# Designing a minibinder against a cyanobacterial PIN domain

The site on this PIN domain-containing protein from Cyanophyceae mixes hydrophobic side chains with charges of both signs, spread over helices and loops. A binder has to cover the nonpolar surface without leaving polar groups stranded. All structures and binding effects here come from computation, not measurement.

Target sequence: MIIVSDTTPLSELAKVGKLNLLHDIYGKIIIPQEVYHEVTTGNHPAVNLVQLADWIERRTISSSEKVSTLKTITNLGWGECAAMILAEELEADQLLIDDLEARRVALSRNLKITGTLGILLVAKQLGLITSVQEVLEALITQGKRINPRLYQEVLSTAQESL

Starting binder: NDEEEALRVLLEFANKFTMLAQVIEETEENGGEPTEEEEREMRRLRRKIRKYLRIFQRIKRRMRRRERRRRHQ

Predicted structure:
């Protein structure tokens, strides 16, 4: 299984001490050098956990002109564009990406995508976490915005009381 | 293998679910209401996710039992 990730799923999970969920579910994650740079130059101490994770593989994109072109025609960040182009080059089974506009662009390019909240639902059922709500609250405390409908739907699907 | 396929399908439904919820929230923020079709699709996706969660959990339980028996042999 070939899994490529954008910055946001890595940094958010690292900030709440849950980066290892990706290791436990997927085994290995592949990121473009642009995403590695974005994650590891942040100020939060937990982002250094990506640096220490030997199961996160860095890759250089062969088609750097495609990244620049995608950046020019969209309103996306460099990490998001790089992750999409790398996922295309590797024929990735999943692209981990959270931003709604980035997910729309990825789907229009025939990429299969997964977000942080879907990962939490799977982690609960694998017994890797005991409460999706607890992790969501930790993410909110770290500054993540989660719309109220999505919050409720995720918890209802996880069969957790509000 | 069966575990990897079940995981892939589960994550695919979870993605469709979170996307549709975000689209509906965007509609509601602009003063609209979700269509009956969108509400039906949300219920369908929730049922599919729950179904595949149970399938995946059964696979993991069988694998953990086989590992325990192997250790005691």
């Amino acid at each position: 299984m070939i899994i490529v990730s954008d910055t946001t799923p890595l940094s958010e999970l690292a900030k709440v001490g849950k980066l290892n969920l990706l290791h436990d579910i997927y085994g290995k994650i592949i990121i473009p050098q642009e995403v590695y740079h974005e994650v590891t130059t942040g100020n939060h101490p937990a982002v250094n956990l990506v640096q220490l994770a030997d199961w996160i593989e860095r890759r250089t994109i062969s088609s750097s002109e495609k990244v620049s072109t995608l950046k020019t025609i969209t309103n996306l960040g460099w990490g998001e564009c790089a992750a999409m182009i790398l996922a295309e080059e590797l024929e990735a089974d999943q692209l981990l990406i959270d931003d709604l506009e980035a997910r729309r662009v990825a789907l229009s390019r025939n990429l299969k995508i997964t977000g942080t909240l879907g990962i939490l639902l799977v982690a609960k059922q694998l017994g890797l976490i005991t409460s999706v709500q607890e992790v969501l609250e930790a993410l909110i405390t770290q500054g993540k915005r989660i719309n109220p409908r999505l919050y409720q739907e995720v918890l209802s699907t996880a069969q957790e009381s509000l | 293998n069966d575990e990897e396929e079940a995981l892939r399908v589960l994550l695919e439904f979870a993605n469709k679910f979170t996307m549709l919820a975000q689209v509906i929230e965007e509609t509601e923020e602009n003063g609209g209401e979700p269509t009956e079709e969108e509400e039906r699709e949300m219920r369908r996706l929730r049922r599919k996710i729950r179904k595949y969660l149970r399938i995946f959990q059964r696979i993991k339980r069988r694998m953990r039992r086989r590992e325990r028996r192997r250790r005691h042999q």

The starting design is a 73-residue helical minibinder that the model cannot place reliably on the target. Each variant is built on, and compared with, the incumbent, the best design so far. Changes always refer to binder residues.

## 1. N1->Q

N1->Q is predicted to leave binding about the same, so the starting design stays. Lengthening this amide in the N-terminal loop still gives no reliable pose from which to read contacts.

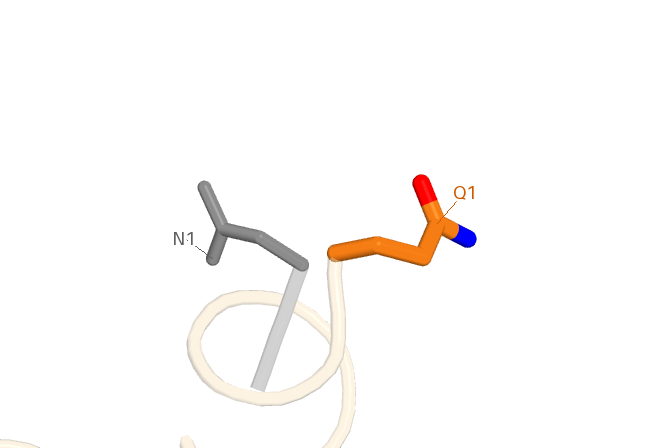
N1->Q, with no target residue near enough to draw; close-ups show old side chains gray, new ones orange and target residues blue. These views use one predicted model apiece and draw its polar contacts as dashes; the text follows the consensus of the predictions, so the two can differ.

## 2. E4->D

E4->D makes little difference to predicted binding and is set aside. The helix 1 acid is shorter but keeps its charge, and the binder's placement remains uncertain.

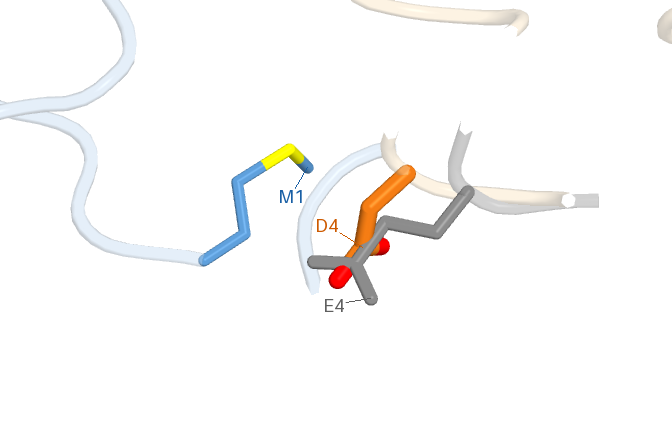
E4->D, shown with target M1.

## 3. M42->L

M42->L is predicted to boost binding greatly and becomes the incumbent. The binder now has a defined pose, with this helix 2 leucine against target E153. That contact hardly explains so large a gain; the branched, less flexible side chain may also steady the binder's helices.

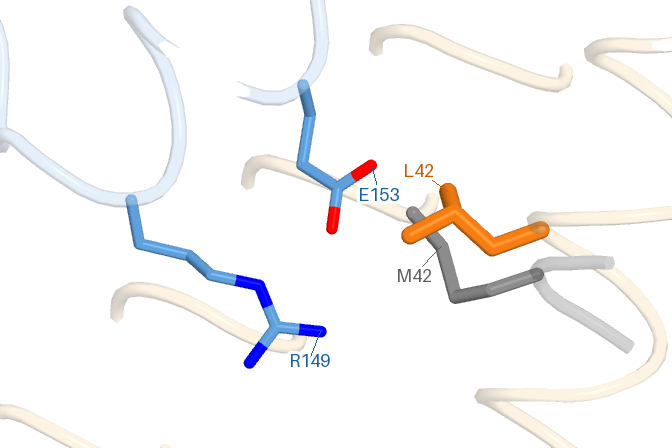
M42->L, shown with target R149 and E153.

## 4. L10->F/I49->L

L10->F/I49->L sharply diminishes predicted binding and is dropped. In helix 1, the ring adds target L121 to leucine's contacts with V122 and Q125. In helix 2, L49 keeps target T157 but loses Q125.

Contacts form farther along helix 1, while binder L7, L11 and A14 lose target L126, Y26 and G118, respectively. The ring may lever this stretch away, though neither change is tested alone.

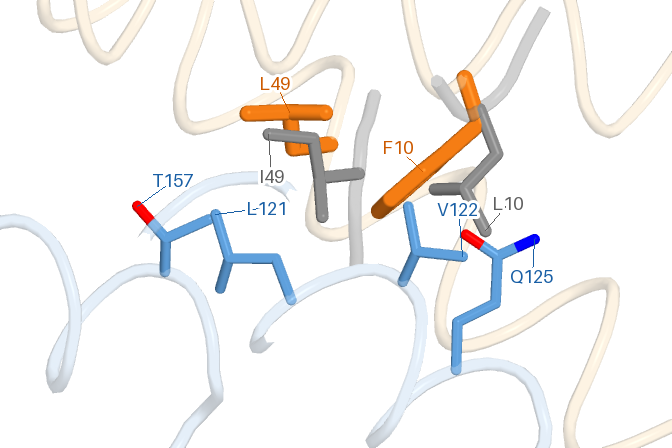
L10->F/I49->L, shown with target L121, V122, Q125 and T157.

## 5. N15->G

With N15->G, binding is predicted to improve, and this variant takes over as incumbent. The helix 1 asparagine hydrogen-bonds to target T114 and the I113 backbone, whereas glycine only grazes that loop.

Its neighbours gain: binder T18 hydrogen-bonds to target R103, and binder L11 and M19 meet target I25 and R104, although links to target L126 lapse. Removing the side chain plausibly lets the helix settle better, outweighing the lost bonds.

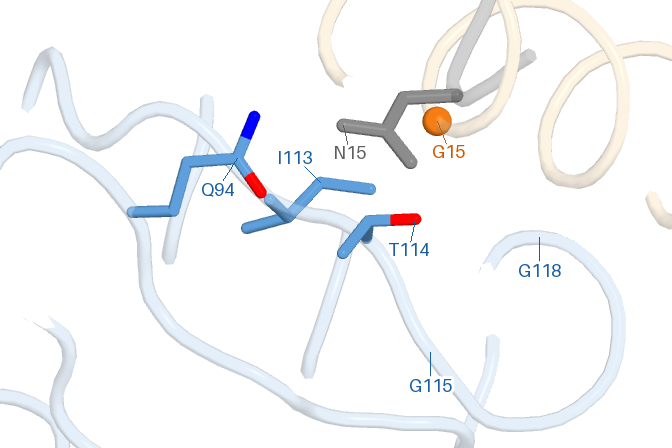
N15->G, shown with target Q94, I113, T114, G115 and G118.

## 6. K60->R

Predicted binding barely moves with K60->R, so the incumbent stands. The helix 2 lysine skims target L126 and G127, while arginine hydrogen-bonds to the L126 backbone. At this edge of the site, such a bond may be worth little more than one to water.

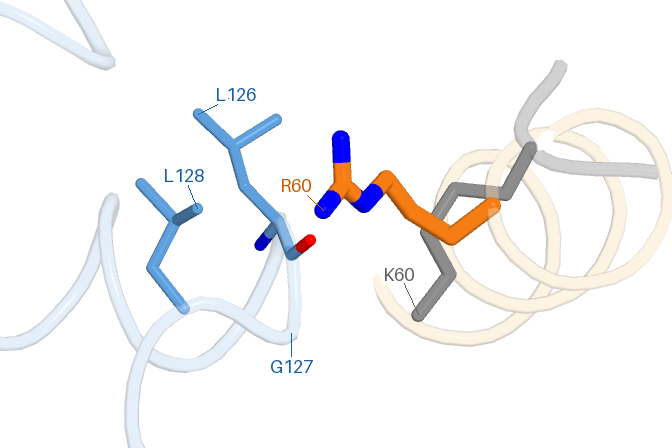
K60->R, shown with target L126, G127 and L128.

## 7. F17->Y/E26->Y

F17->Y/E26->Y, both in helix 1, is predicted to diminish binding and is not kept. Y17 retains phenylalanine's packing against target L121, E153 and T157 and adds hydrogen bonds to the latter two. The tyrosine at binder position 26 still touches target L100, but gives up a salt bridge to R104 along with an unfavourable approach to E101.

Either losing that bridge or burying a hydroxyl could account for the decline.

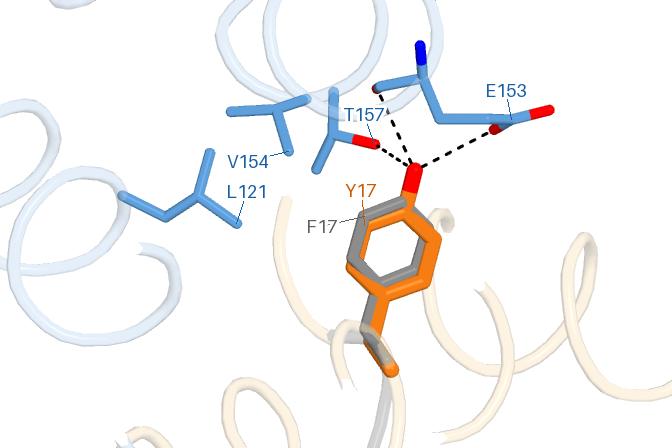
F17->Y, shown with target L121, E153, V154 and T157.

## 8. R46->F

R46->F diminishes predicted binding, leaving the incumbent in place. The helix 2 arginine forms a salt bridge with target E153 and lies against T157; phenylalanine preserves only the T157 contact. Binder F17 also loses target L121, and binder R50 its bond to the target S156 backbone. A ring is probably a poor substitute for a positive charge beside this acid.

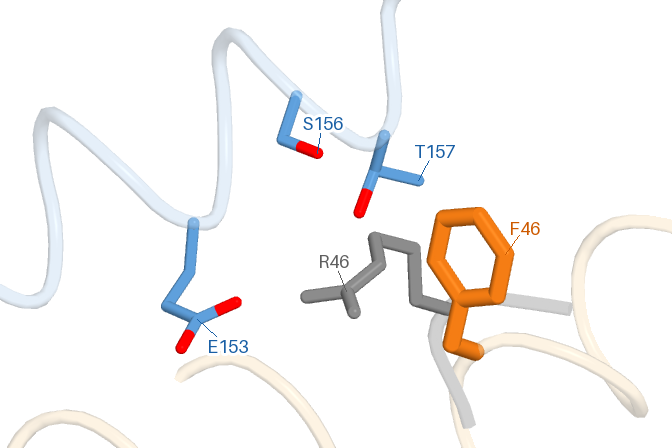
R46->F, shown with target E153, S156 and T157.

## 9. A21->P

A steep fall in predicted binding follows A21->P, which is discarded. Proline presses on target L150, which alanine only brushes, but binder L11, M19 and Q22 lose target I25, I113 and R103, respectively. Proline lacks a backbone NH and likely distorts helix 1, a cost that extra packing around target L150 cannot repay.

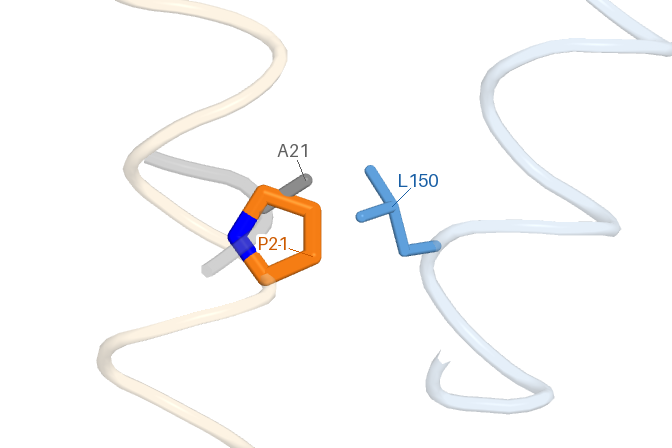
A21->P, shown with target L150.

## 10. E25->D

E25->D has no clear effect on predicted binding and is not carried forward. The helix 1 glutamate touches target N147; aspartate adds R149 and L150, including a hydrogen bond to the L150 backbone. Binder L7 meanwhile loses target I25, so gains and losses may cancel.

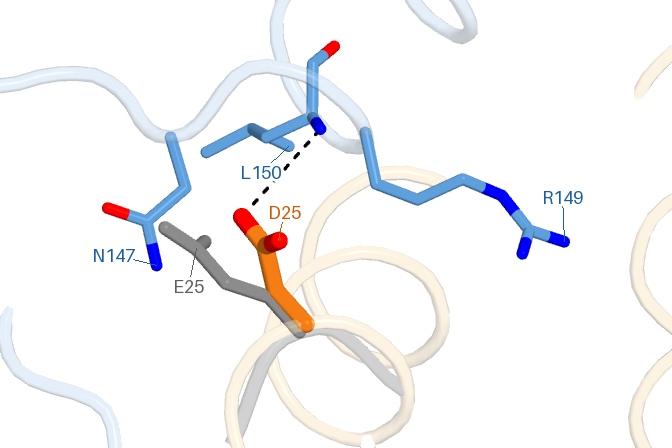
E25->D, shown with target N147, R149 and L150.

## 11. E12->R

E12->R leaves predicted binding essentially level, and the incumbent holds. Reversing this helix 1 charge replaces a salt bridge to target K112 with simple contact. The bridge seems to contribute little, perhaps because water screens it.

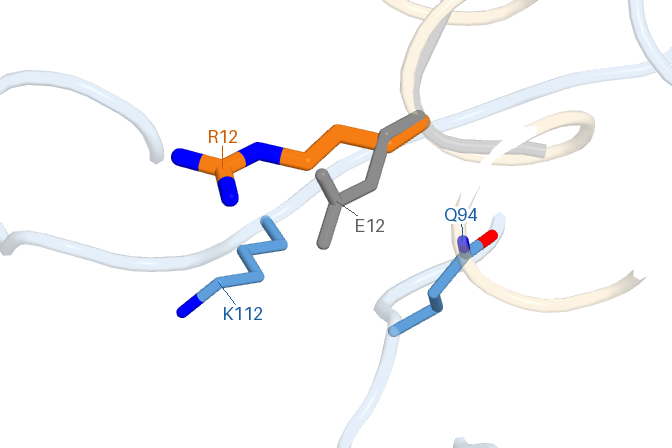
E12->R, shown with target Q94 and K112.

## 12. F17->Y/R46->Y

F17->Y/R46->Y is predicted to diminish binding severely and is rejected. Y17 again hydrogen-bonds to target E153 and T157, but now loses L121. Y46 rests on target T157 without arginine's salt bridge to E153.

The loss exceeds that with R46->F, which could reflect either tyrosine. Both variants containing Y17 fare worse despite its hydrogen bonds, but neither isolates it.

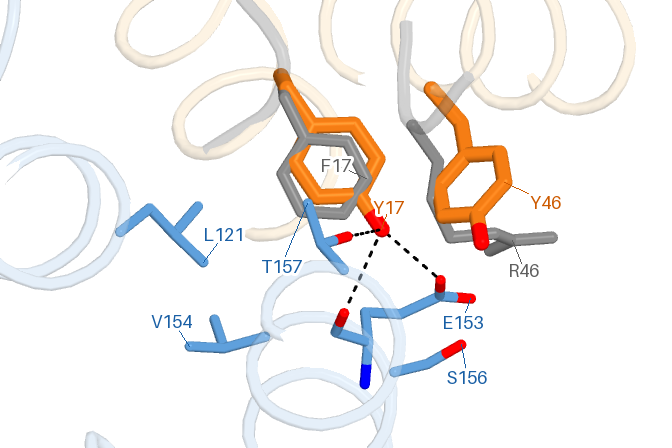
F17->Y/R46->Y, shown with target L121, E153, V154, S156 and T157.

## 13. R50->L

R50->L is roughly neutral for predicted binding, so arginine stays. Leucine at this helix 2 position gives up a hydrogen bond to the target S156 backbone and contact with Q159, and scarcely reaches T157. Arginine's contacts may be dispensable, or offset by new ones from binder R8 to target D93 and Q94.

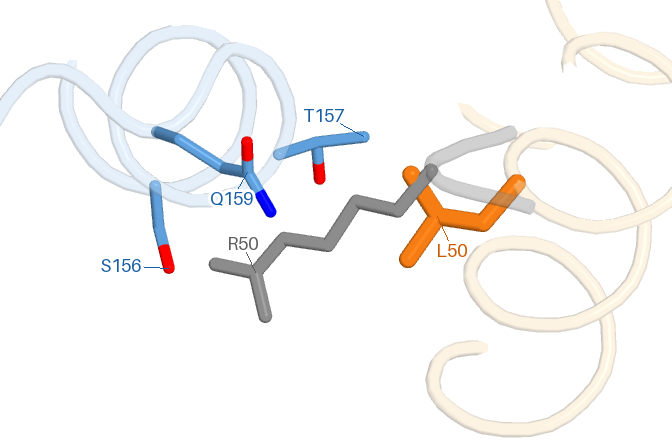
R50->L, shown with target S156, T157 and Q159.

## 14. E25->A/R50->Y

E25->A/R50->Y gives a large boost to predicted binding and becomes the incumbent. Position 25 trades target N147 for L100, a natural partner for alanine's methyl group. Y50 leaves target Q159 but hydrogen-bonds to both the backbone and side chain of S156.

The pose shifts: binder L10 gains target L126, and binder L11 moves from target I25 and V122 to Q94. This reseating may underlie the gain, which cannot be assigned to either change alone.

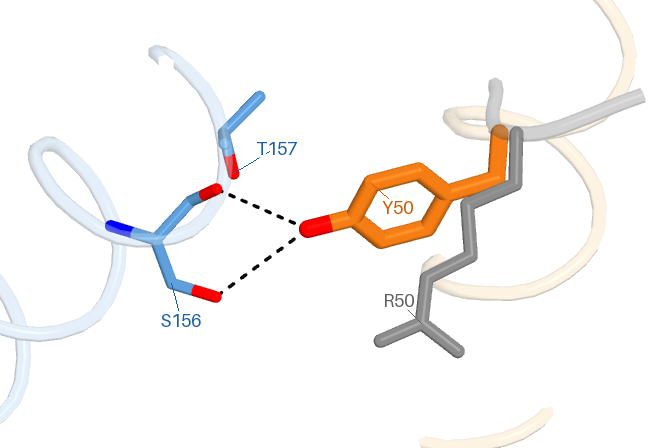
R50->Y, shown with target S156 and T157, with the old binder laid onto the new pose.

## 15. F56->M

Predicted binding holds about steady with F56->M, which is not adopted. The helix 2 ring covers target Q125 and L126, while methionine makes only glancing contact with Q125. New hydrogen bonds from binder K60 to target Q125 may compensate, even as binder R8 loses its salt bridge to target D93.

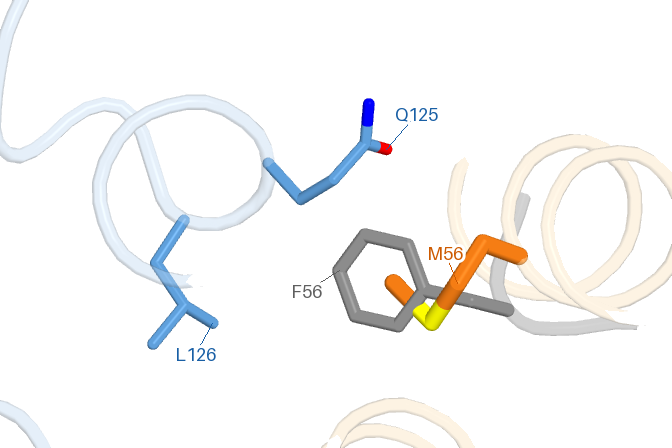
F56->M, shown with target Q125 and L126.

## 16. F56->Q/Q57->T

F56->Q/Q57->T is predicted to diminish binding, so the incumbent remains. Q56 sits only loosely by target Q125 and L126, and the shorter T57 loses glutamine's hydrogen bond to target Q125. The pose shifts, costing binder L10, L11 and F13 their contacts with target L126, Q94 and L121, respectively.

Since methionine is tolerated at 56, losing the ring is probably not the whole cause; added polarity or the missing bond may matter.

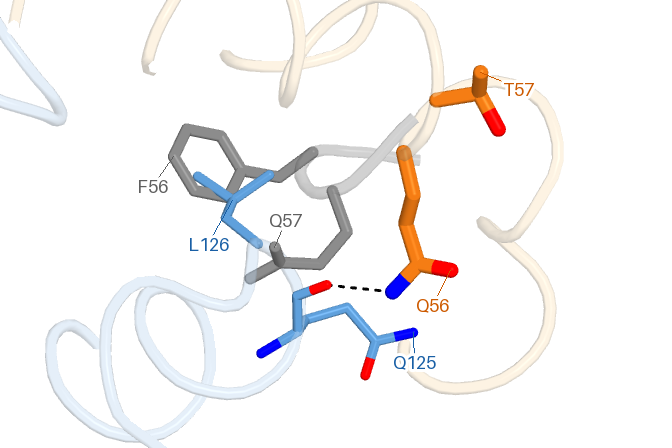
F56->Q/Q57->T, shown with target Q125 and L126, with the old binder laid onto the new pose.

## What this target wants from a binder

The best design is variant 14, carrying N15->G/E25->A/M42->L/R50->Y. It has a confidently modelled interface and is predicted to bind far better than the start.

Final binder: NDEEEALRVLLEFAGKFTMLAQVIAETEENGGEPTEEEERELRRLRRKIYKYLRIFQRIKRRMRRRERRRRHQ

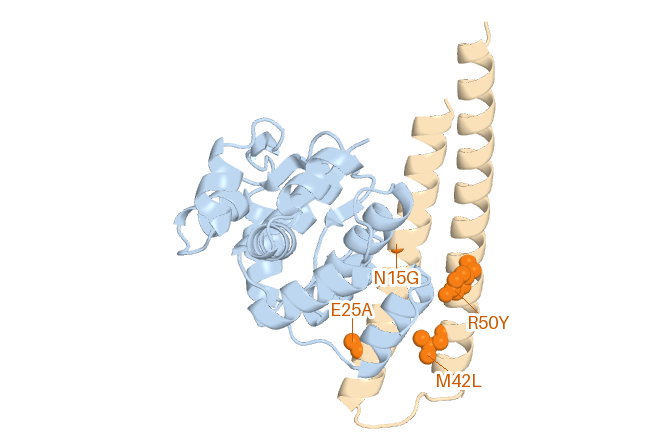
The final complex, with the target pale blue, the binder pale orange and side chains that differ from the start as orange spheres.

The predictions favour an unbroken helix 1 with a nonpolar face. Binder L10 covers target V122, Q125 and L126; F13 and F17 share target L121 and T157; and F17, A21 and I24 meet target L150. Small residues suit the centre, with A14 against target G118 and glycine at 15. Leucine is favoured at 42, although it makes no steady target contact in the final pose.

Polar partners surround this core. Binder R46 pairs with target E153, binder E26 and E29 with target R104, and binder Q57 with target Q125. Alanine at 25 and tyrosine at 50 are favoured as a pair, while 56 accepts phenylalanine or methionine. Positions 12 and 60 appear more forgiving.

The predictions argue against proline at 21 and aromatic replacements for R46. Phenylalanine at 10, leucine at 49, tyrosine at 17 or 26, glutamine at 56 and threonine at 57 are suspect, though tested only in pairs. An added hydrogen bond is no assurance of better predicted binding here; how the helices sit across the site seems to matter more.